# Swaps in an antibody Fv against a cyanobacterial cyclic nucleotide-binding protein

The target is a cyclic nucleotide-binding protein from Cyanophyceae, or possibly one domain of it. The site combines strands carrying aliphatic and polar side chains with loops whose glycines leave the backbone accessible.

Target sequence: MLNPVVTIEIFQKQAEPQIYTAGQIIFAEGQPGDFMFGIITGEINILVNGKVVETITSGDVFGTGVLVSIKNRTYTAIAKTECKLVSLDEKRFLFAVQETPMFALHVIKNYSERLSRLQHMV

Starting Fv: VH: QVQLVQSGAEVKKPGASVKVSCKASGYTFTDYGINWVRQATGQGLEWMGWMNPKDGKTGYAQKFQGRVTMTRNTSISTAYMELSSLRSEDTAVYYCARGRSPIDEMVLEGLAVWGQGTTVTVSS VL: QSVLTQPPSVSAAPGQKVTISCSGSSLLVFSVGVYWYQQLPGTAPKLLIYSNDKRPSGIPDRFSGSKSGTSATLGITGLQTGDEADYYCGTQGINTVLDTVFGGGTKLTVL

In silico complex, binder last:
């Protein structure tokens, strides 16, 4: 299990990943939300205050804030390309961590790498 | 310099069709989406749709679905908008406009380049 | 029925400040950003503000934009008679960033 997206696919409620078309809005800054996401294929633009601040791709996760007591989306996520996404709600996220503790470390690693990239952009 | 130059004014009868051209220069035509926007006299801007010159894909505003066709000829860097079944309410200035960013970036940062407009008059 | 609502007109004297509002129907409406266009009489629109508060090259800093929630504002300071125009806000469509939505426009009169 080299990335967290494989674990999300195993534990998600839906039988199949969901397809998003290029330009489709996954969620918008300020909206409430119930799911985190993992990218199987494609690219996602992350926007804050009308600007793309990051583009993420296969193996990356996003939208986890709503699972850790951040009730509203703090950024907008848009499909830059056609995307194949998997998702977990809070209950299934906690179950995945319980059954596969390495999943939590893989999520932390993914965010730690992205935080490091953003810190080097200032 | 980046420029969009449109075809000349048209006078049409109700029930006819009109096809407006928009020739692009000064940039790679296939990299940027072309939007069409119209404006009746004394009225606001009305978005009609977008067209991706690379593959010809389109998205039309619901109001024009079934009456509008947006196409291009990439060899001459020209976009076209055709509106059929014309009515007097279609009398307007028709603009082509290009996005500020390349279309494959999927961030529309507004319509930065505009054609001069084409007046279409539908006489009763 | 417009997704974006603007006042039909505003006026102010030369040298003064004016603001033009643009109200969206939901938070999703402004998810990519708000754009502002200036249309001088008899001319094509010109992009004035993009990404809520950014100016294209050549637009003076007396034009400013802001967004909060479902509301956006264009500010114009040091008002000049040449600023008399129609002003439109715009944003992306609800389903895709490629679609465009315009406000109804605001006529600015400089007294």
């Amino acid at each position: 299990m080299l990335n967290p997206v494989v674990t999300i696919e195993i534990f998600q409620k839906q039988a199949e990943p969901q397809i998003y078309t290029a330009g489709q809005i996954i969620f918008a800054e300020g909206q409430p939300g119930d799911f985190m996401f993992g990218i199987i294929t494609g690219e996602i633009n992350i926007l804050v205050n009308g600007k793309v601040v990051e583009t993420i791709t296969s193996g990356d996760v996003f939208g986890t804030g709503v699972l850790v007591s951040i009730k509203n989306r703090t950024y907008t996520a848009i499909a830059k390309t056609e995307c194949k996404l998997v998702s977990l709600d809070e209950k299934r996220f906690l179950f995945a961590v319980q059954e596969t503790p390495m999943f939590a470390l893989h999520v932390i690693k993914n965010y730690s790498e992205r935080l490091s990239r953003l810190q080097h952009m200032v | 310099q980046v420029q969009l130059v449109q075809s000349g004014a048209e006078v049409k009868k109700p029930g006819a069709s009109v096809k407006v051209s928009c020739k692009a220069s000064g940039y790679t035509f296939t990299d940027y989406g072309i939007n069409w926007v119209r404006q009746a006299t004394g009225q606001g801007l009305e978005w009609m749709g977008w067209m991706n010159p690379k593959d010809g894909k389109t998205g039309y505003a619901q109001k024009f679905q079934g009456r509008v066709t947006m196409t291009r000829n990439t060899s001459i860097s020209t976009a076209y908008m055709e509106l059929s079944s014309l009515r007097s309410e279609d009398t307007a200035v028709y603009y082509c406009a290009r996005g500020r960013s390349p279309i494959d970036e999927m961030v529309l940062e507004g319509l930065a380049v505009w054609g001069q407009g084409t007046t279409v008059t539908v006489s009763s | 029925q417009s997704v974006l609502t603007q006042p039909p007109s505003v006026s102010a004297a030369p040298g003064q400040k004016v603001t033009i509002s643009c109200s969206g129907s939901s938070l999703l409406v402004f998810s990519v950003g708000v754009y502002w266009y200036q249309q001088l009489p008899g001319t094509a629109p010109k992009l004035l503000i993009y990404s809520n508060d950014k100016r294209p090259s050549g637009i003076p800093d007396r034009f400013s934009g802001s967004k909060s929630g479902t509301s956006a504002t264009l500010g114009i300071t040091g008002l000049q008679t040449g600023d008399e125009a129609d002003y439109y806000c715009g944003t992306q469509g609800i389903n895709t960033v490629l679609d465009t939505v315009f406000g109804g426009g605001t006529k600015l009169t400089v007294l």

The structures and the direction of every binding change are computed, and none is confirmed by measurement. Numbering is sequential along each chain. Binder residues are marked VH or VL, and each step is compared with the template, meaning the best design so far.

At the start, CDR-H3 meets target A22, G23, N45, V52 and K80, while the VL loops cover target G23, I25, A28, N49, G50, T76 and I78.

## Step 1: VL L28->P

The binder with VL L28->P is a stronger predicted hit than the template. In CDR-L1, the leucine rests against target I25, whereas proline only grazes target A28 and Q31. The contacts don't explain the gain, though proline may hold the loop in a useful shape. The swap is carried forward.

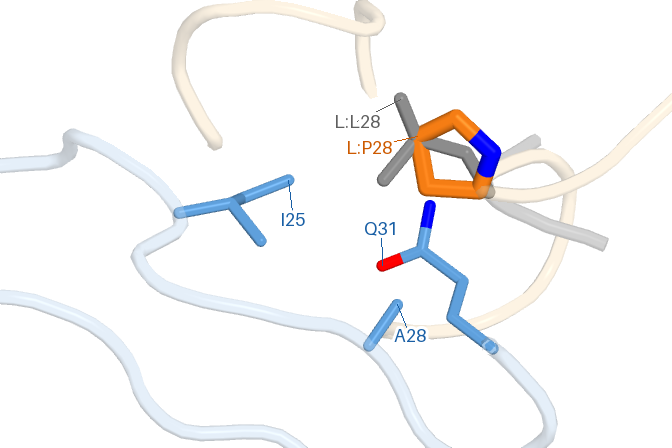
VL L28->P, with the old side chain in gray, the new one in orange, and target I25, A28 and Q31 in blue. These views use one predicted model apiece and draw its polar contacts as dashes; the description keeps to bonds found in a majority of the models.

## Step 2: VL V32->M

Variant VL V32->M shows a large loss of predicted affinity. This CDR-L1 valine lightly brushes target L47, G50 and I78, and methionine presses more closely on L47 and I78. Extra hydrophobic contact can come at a price, and the long, flexible chain may fit only with strain. Valine stays.

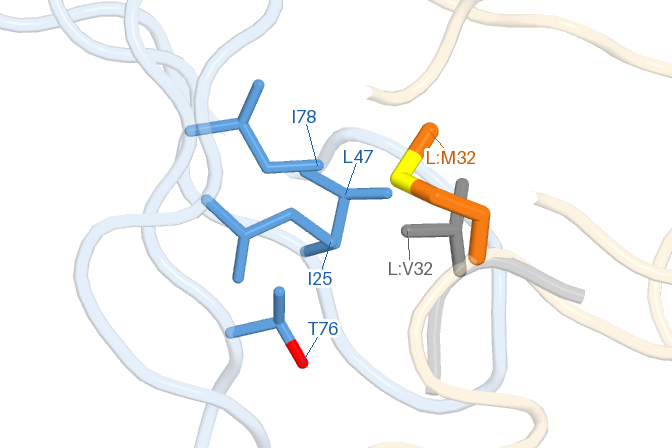
VL V32->M beside target I25, L47, T76 and I78.

## Step 3: VL V32->L

For mutant VL V32->L, modelled target binding is sharply diminished. No reliable pose emerges, so there are no new contacts to compare with valine's. Leucine is a carbon larger and branches farther from the backbone, which suggests that size and shape matter here as well as hydrophobicity.

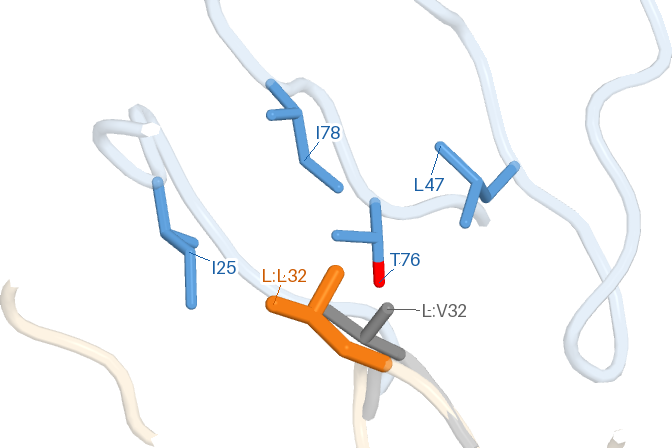
VL V32->L laid onto the template's pose, with target I25, L47, T76 and I78.

## Step 4: VL V97->I

Introduced into the binder, VL V97->I compromises predicted affinity. At this CDR-L3 position, both residues form a main-chain hydrogen bond with target G23 and sit against target G23, I25 and I78. The difference appears elsewhere, as VL L27 loses contact with target G30. The added methyl may nudge the neighboring loop.

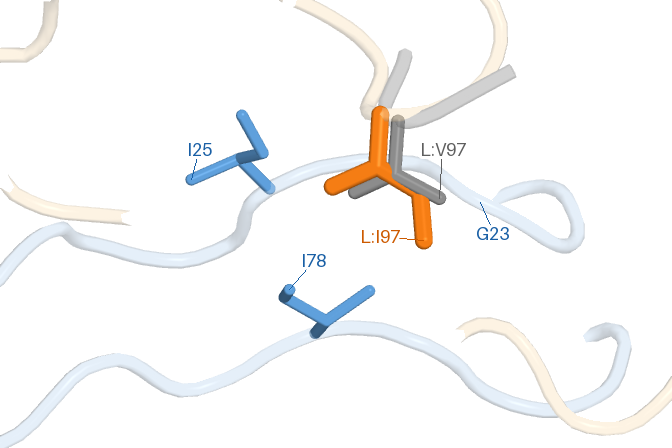
VL V97->I near target G23, I25 and I78.

## Step 5: VL S31->Q

VL S31->Q seems to hurt computed binding. Like serine, glutamine contacts target A28 and has a backbone hydrogen bond to target T76, but VL L27 again comes away from target G30. The longer side chain finds no new partner and perhaps shifts CDR-L1.

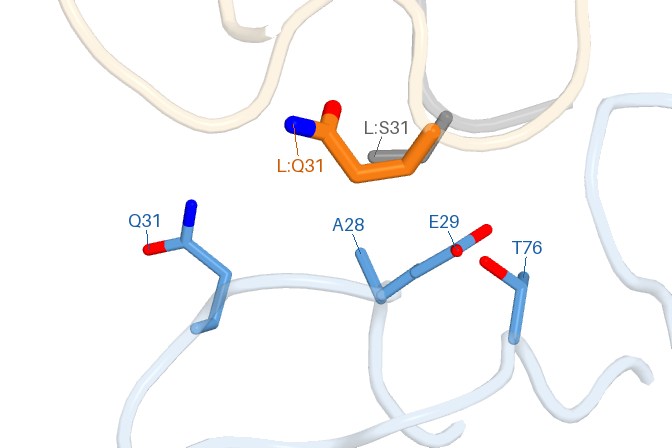
VL S31->Q with target A28, E29, Q31 and T76.

## Step 6: VL T96->Y

The binder with VL T96->Y is predicted to be a much weaker hit than the template. The CDR-L3 threonine hydrogen-bonds to the backbone of target G23, while the tyrosine variant cannot be placed with confidence. Tyrosine also has a hydroxyl, but at the far end of a ring, probably too distant to do the same job.

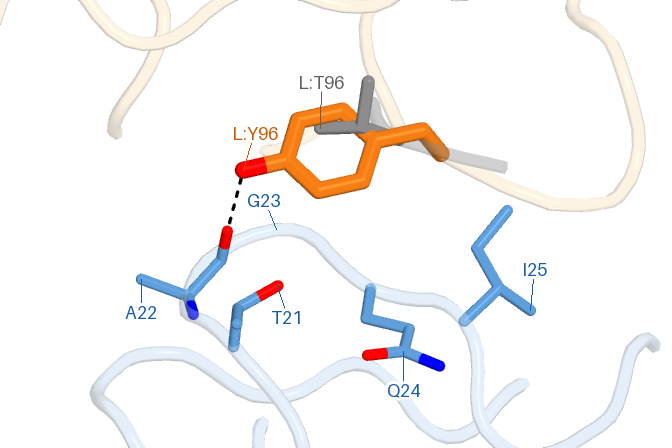
VL T96->Y alongside target T21, A22, G23, Q24 and I25.

## Step 7: VL V97->A

Variant VL V97->A brings a steep loss in predicted affinity. Alanine keeps the main-chain bond to target G23 and the contact with target I78, but no longer rests on target G23 or I25. VL T96 also loses its bond to target G23.

VH E105 gains a salt bridge to target K80 and VH V107 meets target L47, without making up the difference. With isoleucine also ranking lower, valine looks like the best-fitting size of the three.

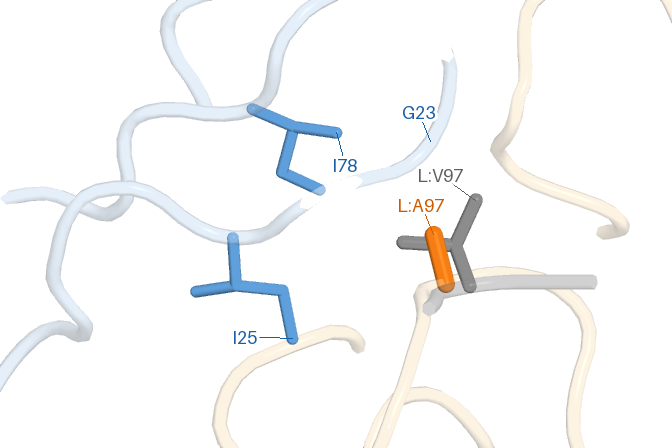
VL V97->A near target G23, I25 and I78.

## Step 8: VL L27->Y

In mutant VL L27->Y, computed binding is diminished. Leucine lies against target G30 and Q31, while tyrosine merely skims Q31. The rigid ring may fit this target loop less snugly. The salt bridge from VH E105 to target K80 appears here too, but leucine stays in the template.

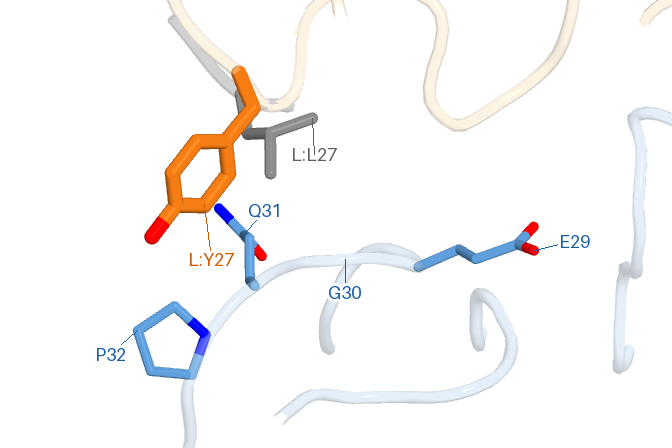
VL L27->Y beside target E29, G30, Q31 and P32.

## Step 9: VL S31->A

Putting VL S31->A into the binder improves predicted affinity. Alanine gives up the contact with target A28 but retains the backbone hydrogen bond to target T76, which needs no serine hydroxyl. Meanwhile VL V32 settles onto target L47, and VL Q92 onto target I25. A smaller side chain plausibly lets its neighbors approach these hydrophobic residues. This becomes the template.

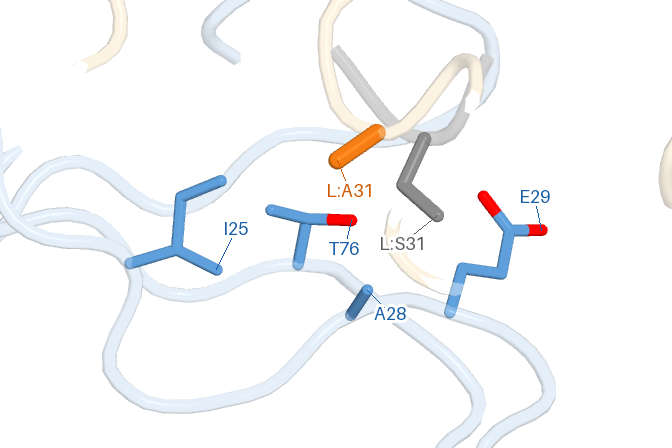
VL S31->A with target I25, A28, E29 and T76.

## Step 10: VL D53->P

VL D53->P appears to hurt modelled binding badly. The aspartate has only a glancing contact with target N49, and proline has no consistent one. Next door, VL S51 loses its hydrogen bond and packing with target G50, and VL N52 loses its bond to target N49.

Proline restricts the backbone and lacks an amide hydrogen, so it may distort CDR-L2. A new main-chain bond between VL N95 and target I25 does not compensate.

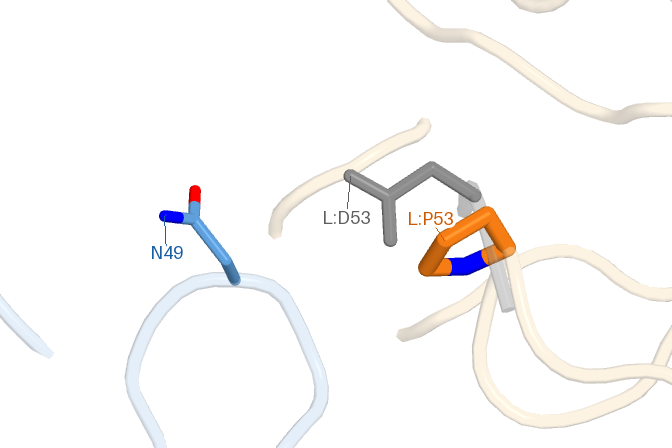
VL D53->P next to target N49.

## Step 11: VH M106->G

The binder with VH M106->G is a far weaker predicted hit than the template. Methionine reaches from CDR-H3 to target A22, G23 and K80, and with glycine there is no dependable pose. The swap probably removes an anchor, and may loosen the loop as well.

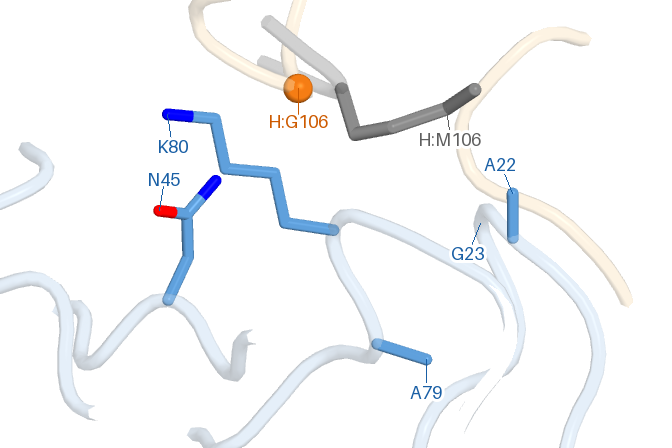
VH M106->G among target A22, G23, N45, A79 and K80.

## Step 12: VL S51->Q

Variant VL S51->Q gives a loss of predicted affinity. Glutamine keeps serine's packing and hydrogen bond at target G50 and adds contact with target K51, while VL N95 gains a main-chain bond to target I25. These contacts don't account for the drop, though ordering a longer polar chain could carry a cost.

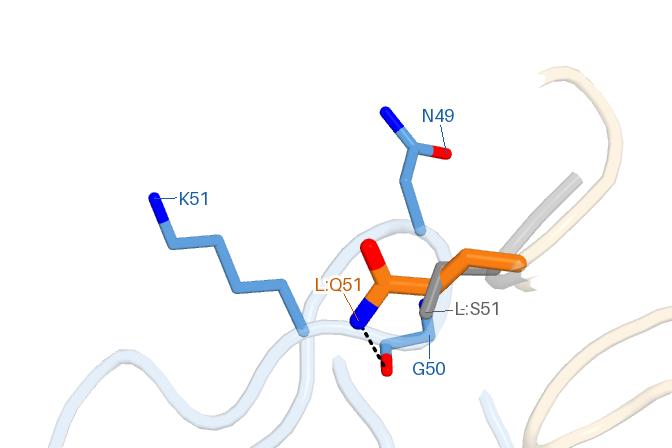
VL S51->Q beside target N49, G50 and K51.

## Step 13: VL V32->Y

With mutant VL V32->Y, expected binding is greatly diminished. Valine sits against target L47 in the template, whereas the tyrosine variant yields no trustworthy pose. Together with methionine and leucine, this points to a space too tight for larger side chains.

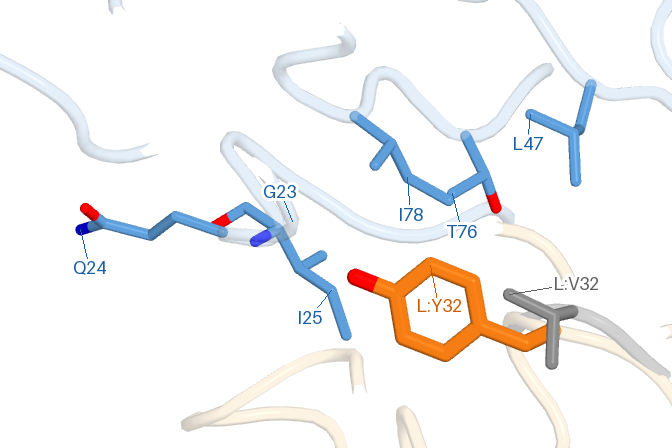
VL V32->Y laid onto the template's pose, with target G23, Q24, I25, L47, T76 and I78.

## Step 14: VL K54->D

Introduced into CDR-L2, VL K54->D improves computed affinity. Lysine hardly reaches target N49, whereas aspartate forms a salt bridge with target K51, and VL D53 now does too. VL S51 trades its packing on target G50 for a backbone hydrogen bond to target K51, and VL N52 adds a bond to the backbone of target N49.

Reversing the charge likely turns repulsion from the target lysine into attraction, drawing the loop in. The swap joins the template.

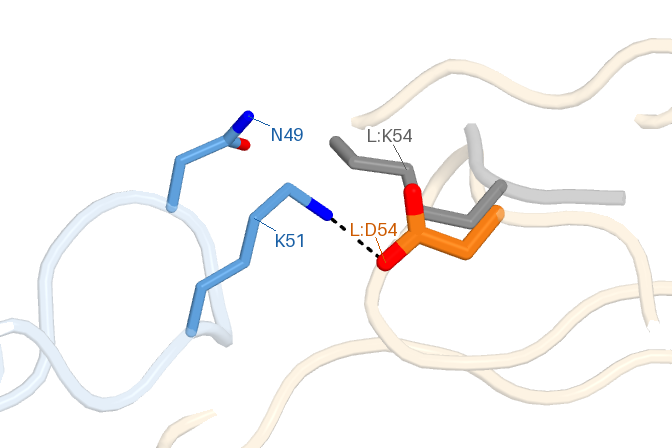
VL K54->D with target N49 and K51.

## Step 15: VL A31->Q

VL A31->Q seems to hurt predicted binding severely. The backbone bond to target T76 persists and glutamine adds contact with target A28, while VL P28 meets target Q31 and VL V97 meets target I25. However, VL L27 leaves target G30 and Q31, and VL V32 leaves target L47. As in step 5, bulk here appears to unseat the neighbors, so alanine stays.

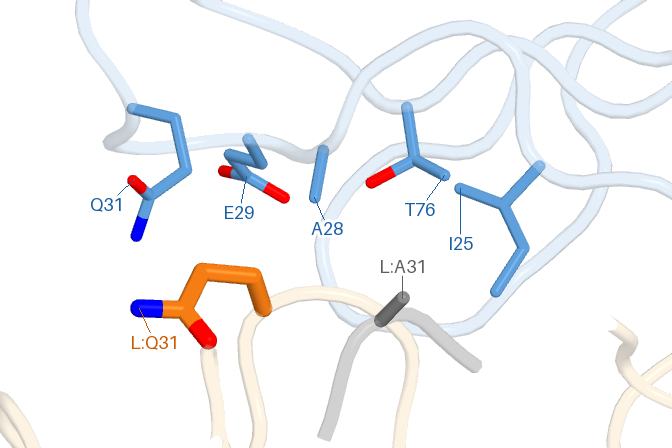
VL A31->Q with target I25, A28, E29, Q31 and T76.

## The best design: VL L28->P + S31->A + K54->D

This combination ranks far above the start in predicted binding, and its interface is modelled with confidence.

Final Fv: VH: QVQLVQSGAEVKKPGASVKVSCKASGYTFTDYGINWVRQATGQGLEWMGWMNPKDGKTGYAQKFQGRVTMTRNTSISTAYMELSSLRSEDTAVYYCARGRSPIDEMVLEGLAVWGQGTTVTVSS VL: QSVLTQPPSVSAAPGQKVTISCSGSSLPVFAVGVYWYQQLPGTAPKLLIYSNDDRPSGIPDRFSGSKSGTSATLGITGLQTGDEADYYCGTQGINTVLDTVFGGGTKLTVL

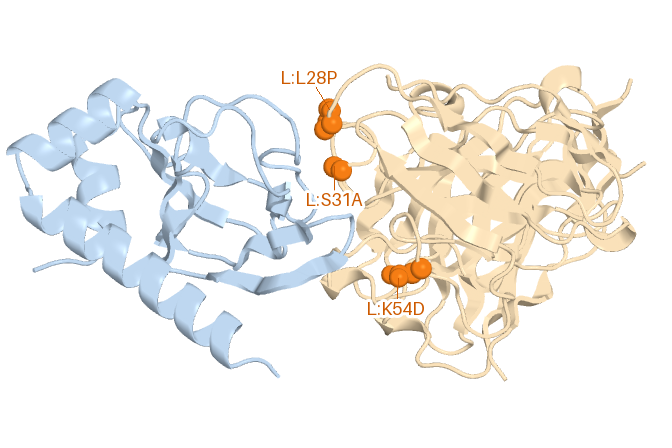
The whole final complex, with the target in pale blue, the binder in pale orange and the side chains that differ from the start as orange spheres.

## What this target wants

Around target I25, L47, T76 and I78, the predictions favor compact side chains: alanine at VL 31 and valine at VL 32 and VL 97. Nearby, they prefer proline at VL 28 and leucine at VL 27, the latter against target G30 and Q31.

At target G23, they favor keeping the packing of VH M106 and the hydrogen bonds of VL T96 and V97. VH E105 and V107 also contact the target, though neither is varied here. Facing target N49 to K51, the preferred CDR-L2 has short polar residues at VL 51 and 52, followed by aspartates at VL 53 and 54.

The predictions argue against extra bulk at VL 27, 31, 32, 51, 96 or 97, against trimming VL V97 or VH M106, and against proline at VL 53 or lysine at VL 54. Judge a swap by its effect on the whole loop, since a residue can gain contacts while its neighbors lose theirs.